Biochemist: What is the target, and where does the nanobody sit?

Structural biologist: It is bacterial 3-oxoacyl-[acyl-carrier-protein] reductase, an enzyme of fatty acid synthesis. The site is mostly loops with some helix, mixing charged and hydrophobic residues. Structures and binding effects alike are computed predictions, not measurements.

Biochemist: Here are the sequences, each numbered sequentially rather than by an antibody scheme.

Target: MFRLDGKVALVTGGTRGIGRSCSELLAQAGARVVMAYRGNAEAAQEAVAAIEAAGGQAEAVQLDVADGAAVDAVIKDVTKRLGGLDILVNNAGIARDQLLLRVKQDEIDQTFATNVAGAIYCAKAAIRPMMRAKAGRIINLSSVVGETGNPGQVVYSASKAALLGLTKTLAREYASRGITVNAVAPGYIDTDMTSSLSDEIKEGIVSSTPLGRVGRPEEVAAAVLFLASDEAGYVTGQTIRVNGGMYV

Starting nanobody, our initial reference: QVQLQESGGGLVQAGGSLRLSCAASGRTSSIYEIGWFRQAPGTEREFVAAISWSDGDSYYADSVKGRFTISIDKAKNTVYLQMNSLKPEDTAVYYCAALARVLEYHRALYWGQGTQVTVSS

Predicted complex (target, then binder):
């Protein structure tokens, strides 16, 4: 159950944080995982090695998702070399957070180019092999703040809200082709492995989260694995919120 | 967690000057920017100025532009608001606020307790 044997997956931002946990879990389930990364080749090599050491199949590819031509080239290459593309996880994203009156145009442009246009470019390129296969899974990593908002995060929140709209549209457009499109909206997730949160910060998060703790990246990845599986074939256009109850 | 403490408020005659200080403590490495807001009695809190912690880039409300200067001393973890050519309409409680990282993609806005500035005519 929830096996991905013989599937090819692309995870953008797939070598660190939530994206890395997605890559690891999809590979553990039997998928061949291509992890796109933008600039940290060392982290990418480490992520590949970790997956291979656990018996999985992975590779890494440098890709700035804001570059639509590069996206098209990478996905064509992956499709040709690996025989298709079955699963796309749009996880690449950036945050350039400031109070509204200090927000700059280039920060808006960069954030939307990566978080929104990049997701669209990847989906556009992935649709072709998925239509040929009459099967596919697109999973977009949104955020709880895309629905709740958060002071100081107007551009990031707007970009993550935009993913919900494109999820719904693509789900409707491609359902007849056997392709599902869904979002996962994480809440507070602890991806910082180099330092622990102070007890004071943890207490603040605990008080706002009914489950009383921060989530783990693997708990987000589990929702992504479910949505990527054959078992999720009737789930499309939906948003799975992985937030410990902080937003329902 | 970030704690903010304002100082430097007081009574000044119109046309005079004051310098407010905002001392930050706690996880100051998590701060992206510090700003000043003010609230006069019976009004809503309004933006005054803000400065980027990393590069010193700043922005001012139109009502104070040219008269107020925001600056940062990273060594002391302190942000200053130099207020020149003060007018009676500048009378307010001035609050310092910091936008800081809590988690990779989550921020919080922390507030100080406020300092009273009174400008007499």
């Amino acid at each position: 159950m929830f096996r991905l044997d013989g599937k090819v997956a692309l995870v953008t931002g797939g070598t660190r944080g939530i994206g890395r946990s997605c890559s690891e879990l999809l590979a553990q389930a039997g998928a061949r995982v291509v992890m796109a990364y933008r600039g940290n080749a060392e982290a990418a090599q480490e992520a590949v090695a970790a997956i291979e050491a656990a018996g999985g199949q992975a590779e890494a590819v440098q890709l700035d998702v804001a570059d639509g031509a590069a996206v098209d080239a990478v996905i064509k290459d992956v499709t040709k070399r690996l025989g298709g593309l079955d699963i796309l996880v749009n996880n690449a994203g950036i945050a350039r957070d400031q109070l509204l009156l200090r927000v700059k145009q280039d920060e808006i442009d960069q954030t939307f180019a990566t978080n929104v246009a990049g997701a669209i470019y990847c989906a556009k390129a992935a649709i072709r092999p998925m239509m040929r296969a009459k099967a596919g899974r697109i999973i977009n990593l949104s955020s709880v703040v895309g629905e709740t908002g958060n002071p100081g995060q107007v551009v990031y929140s707007a970009s993550k809200a935009a993913l919900l709209g494109l999820t719904k549209t693509l789900a409707r457009e491609y359902a007849s082709r056997g392709i599902t499109v869904n979002a996962v909206a994480p809440g507070y997730i602890d991806t910082d492995m180099t330092s622990s949160l102070s007890d004071e910060i943890k207490e603040g998060i605990v008080s706002s989260t009914p489950l009383g703790r921060v989530g783990r990246p693997e708990e987000v990845a589990a929702a992504v694995l479910f949505l990527a599986s054959d078992e999720a074939g009737y789930v499309t256009g939906q948003t799975i919120r992985v937030n410990g109850g902080m937003y329902v | 967690q970030v704690q903010l403490q304002e100082s430097g408020g007081g009574l000044v005659q119109a046309g005079g000057s004051l310098r407010l200080s905002c001392a930050a403590s706690g996880r100051t490495s998590s701060i992206y920017e510090i700003g000043w807001f003010r609230q006069a009695p019976g009004t809503e809190r309004e933006f005054v100025a803000a400065i980027s912690w990393s590069d010193g880039d700043s922005y001012y409300a139109d009502s104070v532009k040219g008269r107020f200067t925001i600056s940062i001393d990273k060594a002391k973890n302190t942000v200053y608001l130099q207020m020149n050519s003060l007018k009676p309409e500048d009378t307010a409680v001035y609050y310092c606020a910091a936008l800081a990282r809590v988690l990779e993609y989550h921020r919080a806005l922390y507030w100080g307790q406020g300092t009273q500035v009174t400008v007499s005519s």

Step one combines E33F, A50D and R107K. What happens?

Structural biologist: The combination is predicted to be damaging. Originally, the binder's Glu33 and Arg107 form salt bridges with target Arg102 and Asp97, respectively, and its Ala50 rests against Arg102. The variant has no reliable pose, and no single mutation can be blamed.

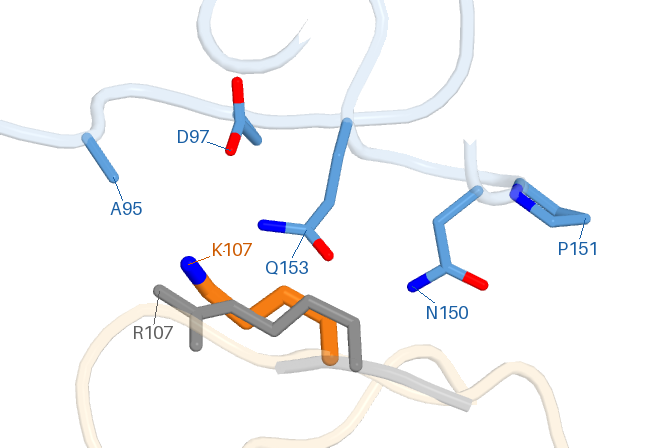
R107K near target Asp97, Asn150 and Gln153, with the old side chain gray, the new one orange and target residues blue. Throughout, dashed lines are the polar contacts of just the one model drawn; a bond that most other predictions lack is treated as absent in the text.

Biochemist: What about E33D alone, in CDR1?

Structural biologist: The calculation disfavors it. Besides its salt bridge, binder Glu33 hydrogen-bonds to the backbone of target Leu99. Aspartate keeps the charge on a shorter arm, but without a dependable pose here, the cause is unclear.

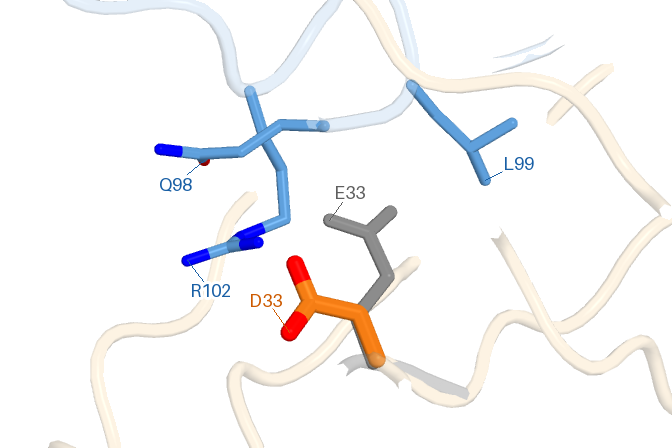
E33D laid onto the earlier design's pose, beside target Gln98, Leu99 and Arg102.

Biochemist: And Y32L with L103I and H106F?

Structural biologist: The modelled interaction gets stronger, making this the reference. In CDR3, binder Leu103 and His106 both lay against target Tyr188. Ile103 adds target Ile189, while Phe106 adds Val144, Val145 and Gly187. Binder Leu32 only grazes target Asp97, where tyrosine had no steady contact. Fuller hydrophobic packing plausibly helps, though the credit belongs to the trio.

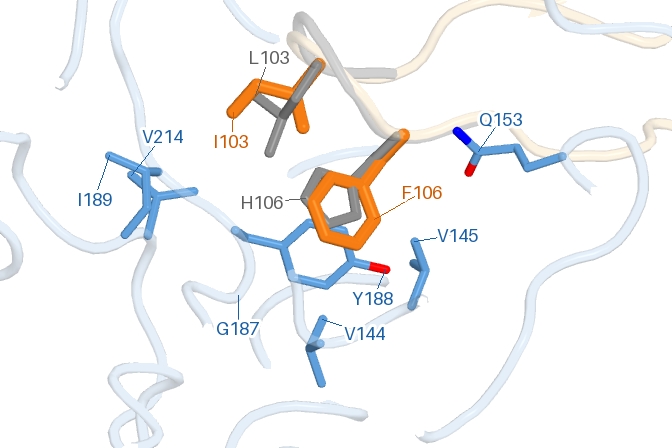
H106F and L103I among target Val144, Val145, Tyr188 and Ile189.

Biochemist: How does Y105R fare?

Structural biologist: It is computed to be unfavorable. Binder Tyr105, in CDR3, packs against target Ala95 and Tyr156. Arginine retains Tyr156 and the backbone hydrogen bond to target Gln153, and bonds to target Gly93's backbone, but loses Ala95. A neutral ring probably suits this spot better than a flexible cation.

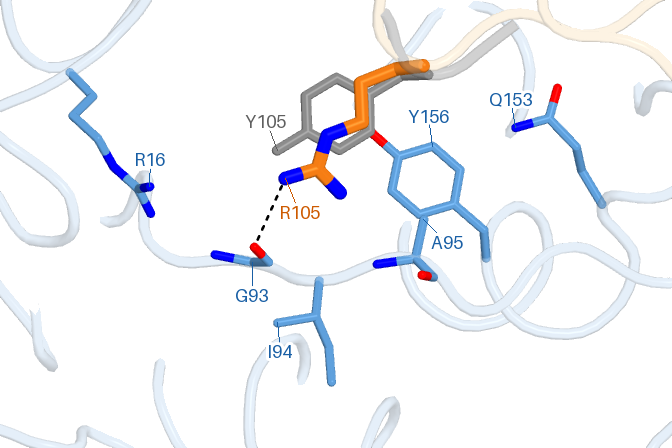
Y105R near target Gly93, Ala95, Gln153 and Tyr156.

Biochemist: What does F106Y do?

Structural biologist: It weakens the modelled interaction. The binder's ring keeps target Val145 and Tyr188, but trades Val144 and Gly187 for Asn150. The added hydroxyl may fit poorly in this nonpolar patch, so Phe106 stays.

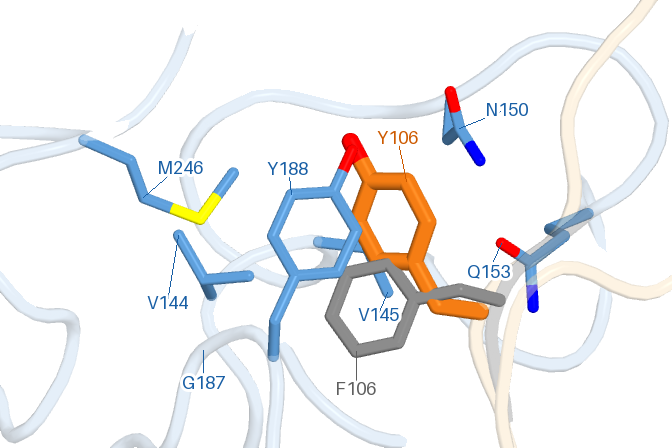
F106Y beside target Val144, Val145, Asn150 and Tyr188.

Biochemist: And R107A, also in CDR3?

Structural biologist: That mutation is predicted to be advantageous and joins the reference. Binder Ala107 gives up the salt bridge to target Asp97, but keeps its backbone hydrogen bonds to target Asn150 and Gln153. Meanwhile, binder Arg101 pairs with Asp97, and the binder's Leu99 packs against that aspartate. Removing the long side chain apparently lets these neighbors take over.

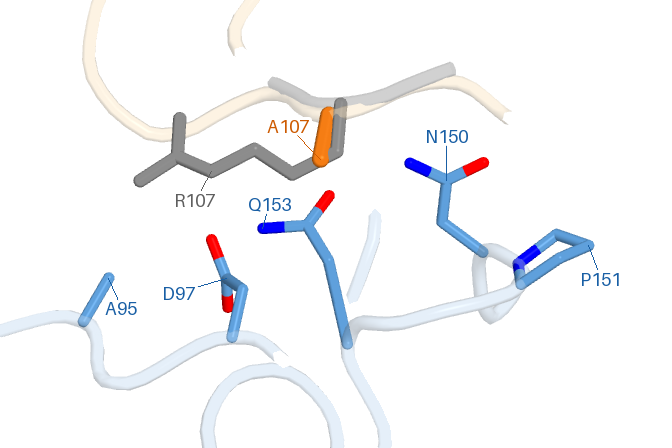
R107A near target Asp97, Asn150 and Gln153.

Biochemist: What about S52Q, in CDR2?

Structural biologist: It is strongly disfavored by the calculation. Binder Ser52 just brushes target Arg102, and glutamine merely brushes target Gln98 and Lys104. The binder's framework residue Phe37 also loses target Leu99. Extra bulk may shift this face, though such small contact changes hardly explain so large a drop.

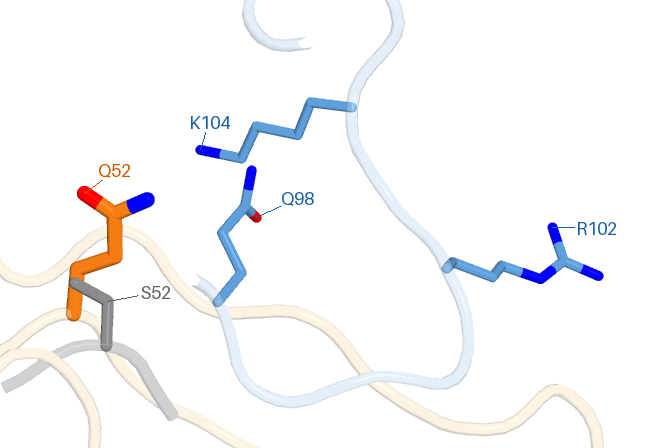
S52Q near target Gln98, Arg102 and Lys104.

Biochemist: How about E33V?

Structural biologist: It is computed to be unfavorable. Binder Val33 still touches target Leu99, but loses the hydrogen bond to its backbone, the Gln98 contact and the Arg102 salt bridge. Binder Phe37 also leaves that leucine. A hydrocarbon side chain presumably cannot replace the carboxylate's polar interactions.

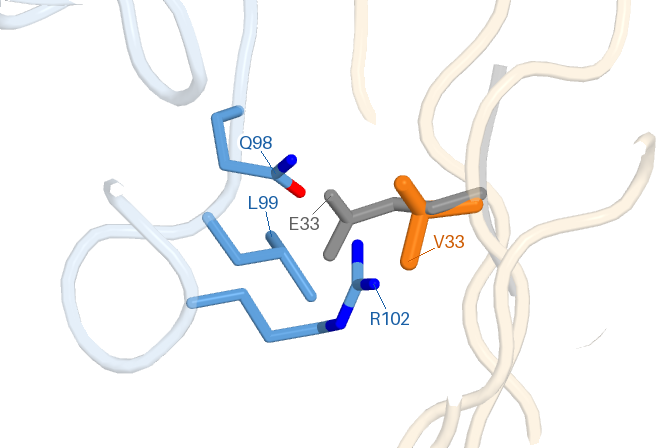
E33V beside target Gln98, Leu99 and Arg102.

Biochemist: Suppose we combine I51V, S52G and A107D.

Structural biologist: The modelled interaction gets weaker. Binder positions 51 and 52 still only skim target Arg102. Binder Asp107 keeps its backbone bonds but brings negative charge close to target Asp97. Elsewhere, binder Asp55 replaces Asp57 as Arg102's partner, and binder Tyr105 loses target Ile94. Repulsion is a plausible cause, but this step cannot isolate it.

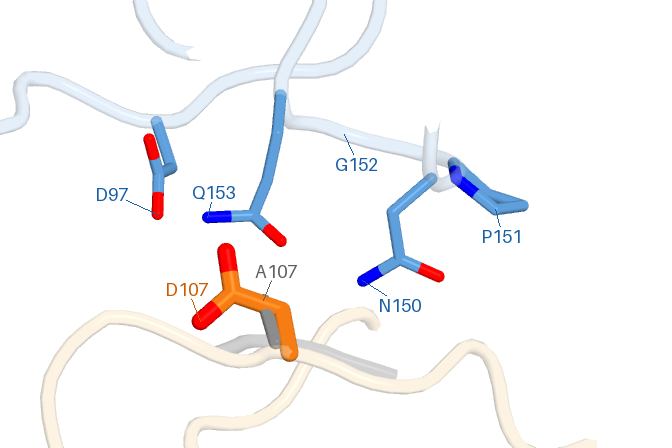
A107D near target Asp97, Asn150 and Gln153.

Biochemist: And S52L by itself?

Structural biologist: It is predicted to be severely damaging. Binder Leu52 packs against target Arg102, which serine scarcely reached, and binder Leu109 gains target Pro151, but binder Tyr59 loses target Leu101. As with glutamine, a larger side chain may unsettle its neighbors, despite the new contacts.

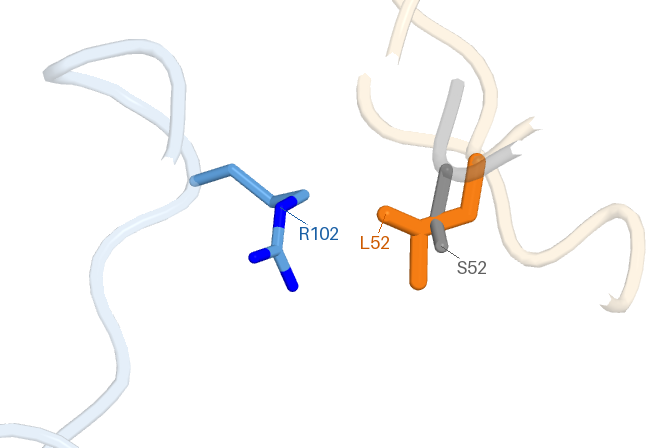
S52L beside target Arg102.

Biochemist: What happens with E33N, E104H and Y105I together?

Structural biologist: The calculation disfavors them heavily. They remove the binder's charge facing target Arg102, its Glu104 carboxylate, which pairs with target Arg16 and hydrogen-bonds to Thr191, and its ring against target Ile94 and Tyr156. No trustworthy pose emerges, so these losses cannot be weighed separately.

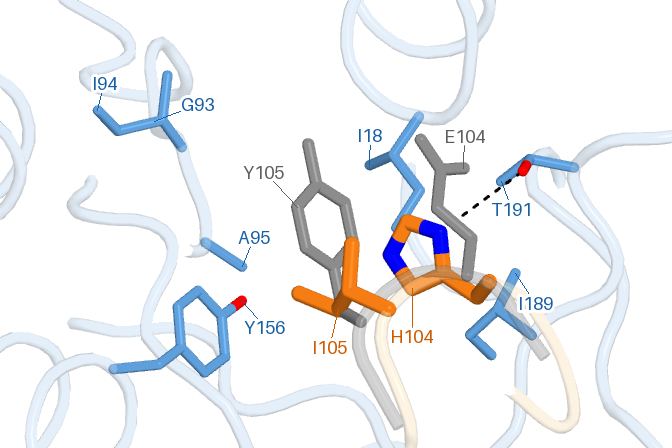
Y105I and E104H near target Ile94, Tyr156 and Thr191.

Biochemist: And L32N, I103L and A107P?

Structural biologist: That set is computed to be unfavorable, so the reference stands. Binder position 32 still grazes target Asp97. Binder Leu103 keeps target Tyr188 and Leu197 but drops Ile189 and Asp190. Binder Pro107, lacking an amide hydrogen, loses the backbone bond to target Gln153, and binder Arg101 loses its Asp97 salt bridge. Any of these losses could contribute.

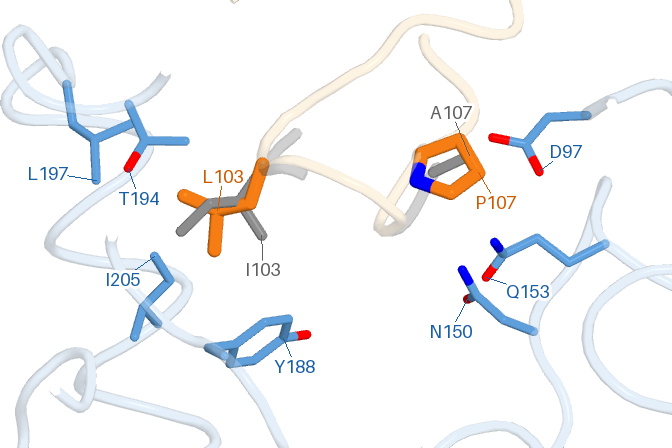
I103L and A107P near target Asp97, Gln153, Tyr188 and Leu197.

Biochemist: What does E33D do in the current reference?

Structural biologist: Here it is predicted to be advantageous and is carried forward. Binder Asp33 keeps glutamate's packing, its hydrogen bond to target Leu99's backbone and its salt bridge with target Arg102, while binder Phe37 loses that leucine. The contacts don't explain the gain. This mutation was disfavored in step two, so its effect seems to depend on the changes adopted since.

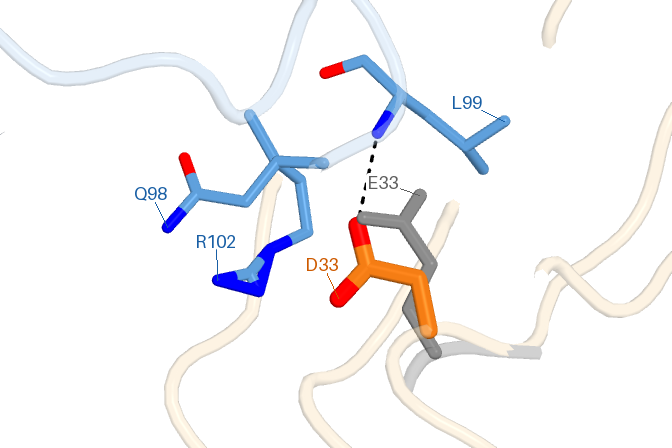
E33D beside target Gln98, Leu99 and Arg102.

Biochemist: And I51Y, in CDR2?

Structural biologist: The modelled interaction gets much weaker. Both side chains barely reach target Arg102. However, binder Asp33 loses its packing against target Leu99 and Arg102, along with its hydrogen bond to that leucine's backbone. The bulky ring may disturb this anchor indirectly, outweighing contacts gained elsewhere.

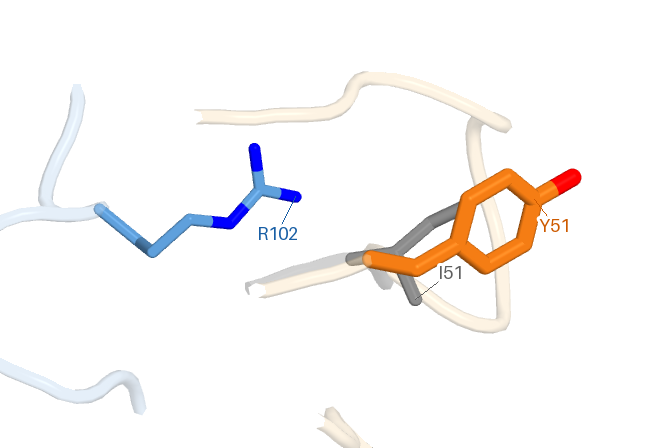
I51Y near target Arg102.

Biochemist: Which design comes out best overall?

Structural biologist: The one carrying Y32L, E33D, L103I, H106F and R107A. Its interface is confidently modelled, and its predicted binding is far better than the starting nanobody's.

Its sequence is: QVQLQESGGGLVQAGGSLRLSCAASGRTSSILDIGWFRQAPGTEREFVAAISWSDGDSYYADSVKGRFTISIDKAKNTVYLQMNSLKPEDTAVYYCAALARVIEYFAALYWGQGTQVTVSS

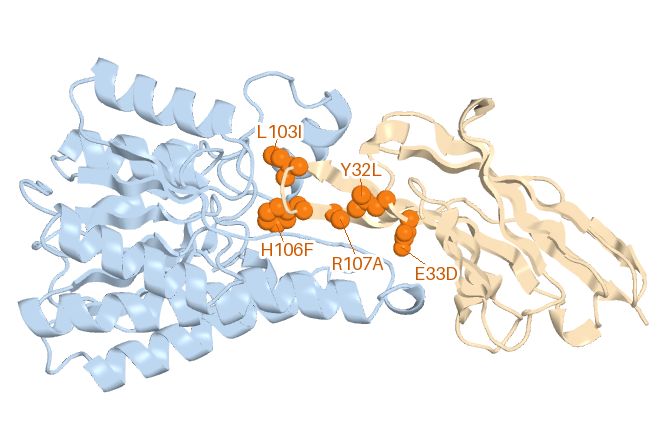
The final complex, with the target pale blue, the binder pale orange and side chains that differ from the start as orange spheres.

Biochemist: So what does this target want from a binder?

Structural biologist: The predictions favor hydrophobic CDR3 packing, with Ile103 and Phe106 around target Tyr188, and Tyr105 against target Tyr156. They favor an acid at binder position 33 facing target Arg102, specifically aspartate in this background. A small Ala107 keeps its backbone bonds and leaves target Asp97 to binder Arg101. Binder Glu104 and Asp57 pair with target Arg16 and Lys104, and binder Phe47 and Tyr59 cover target Leu101, though none of these was mutated alone.

On the binder, the calculations argue against extra bulk at 51 or 52, valine at 33, arginine at 105 and a hydroxyl at 106. Aspartate or proline at 107 also looks risky, but each appeared only in combination.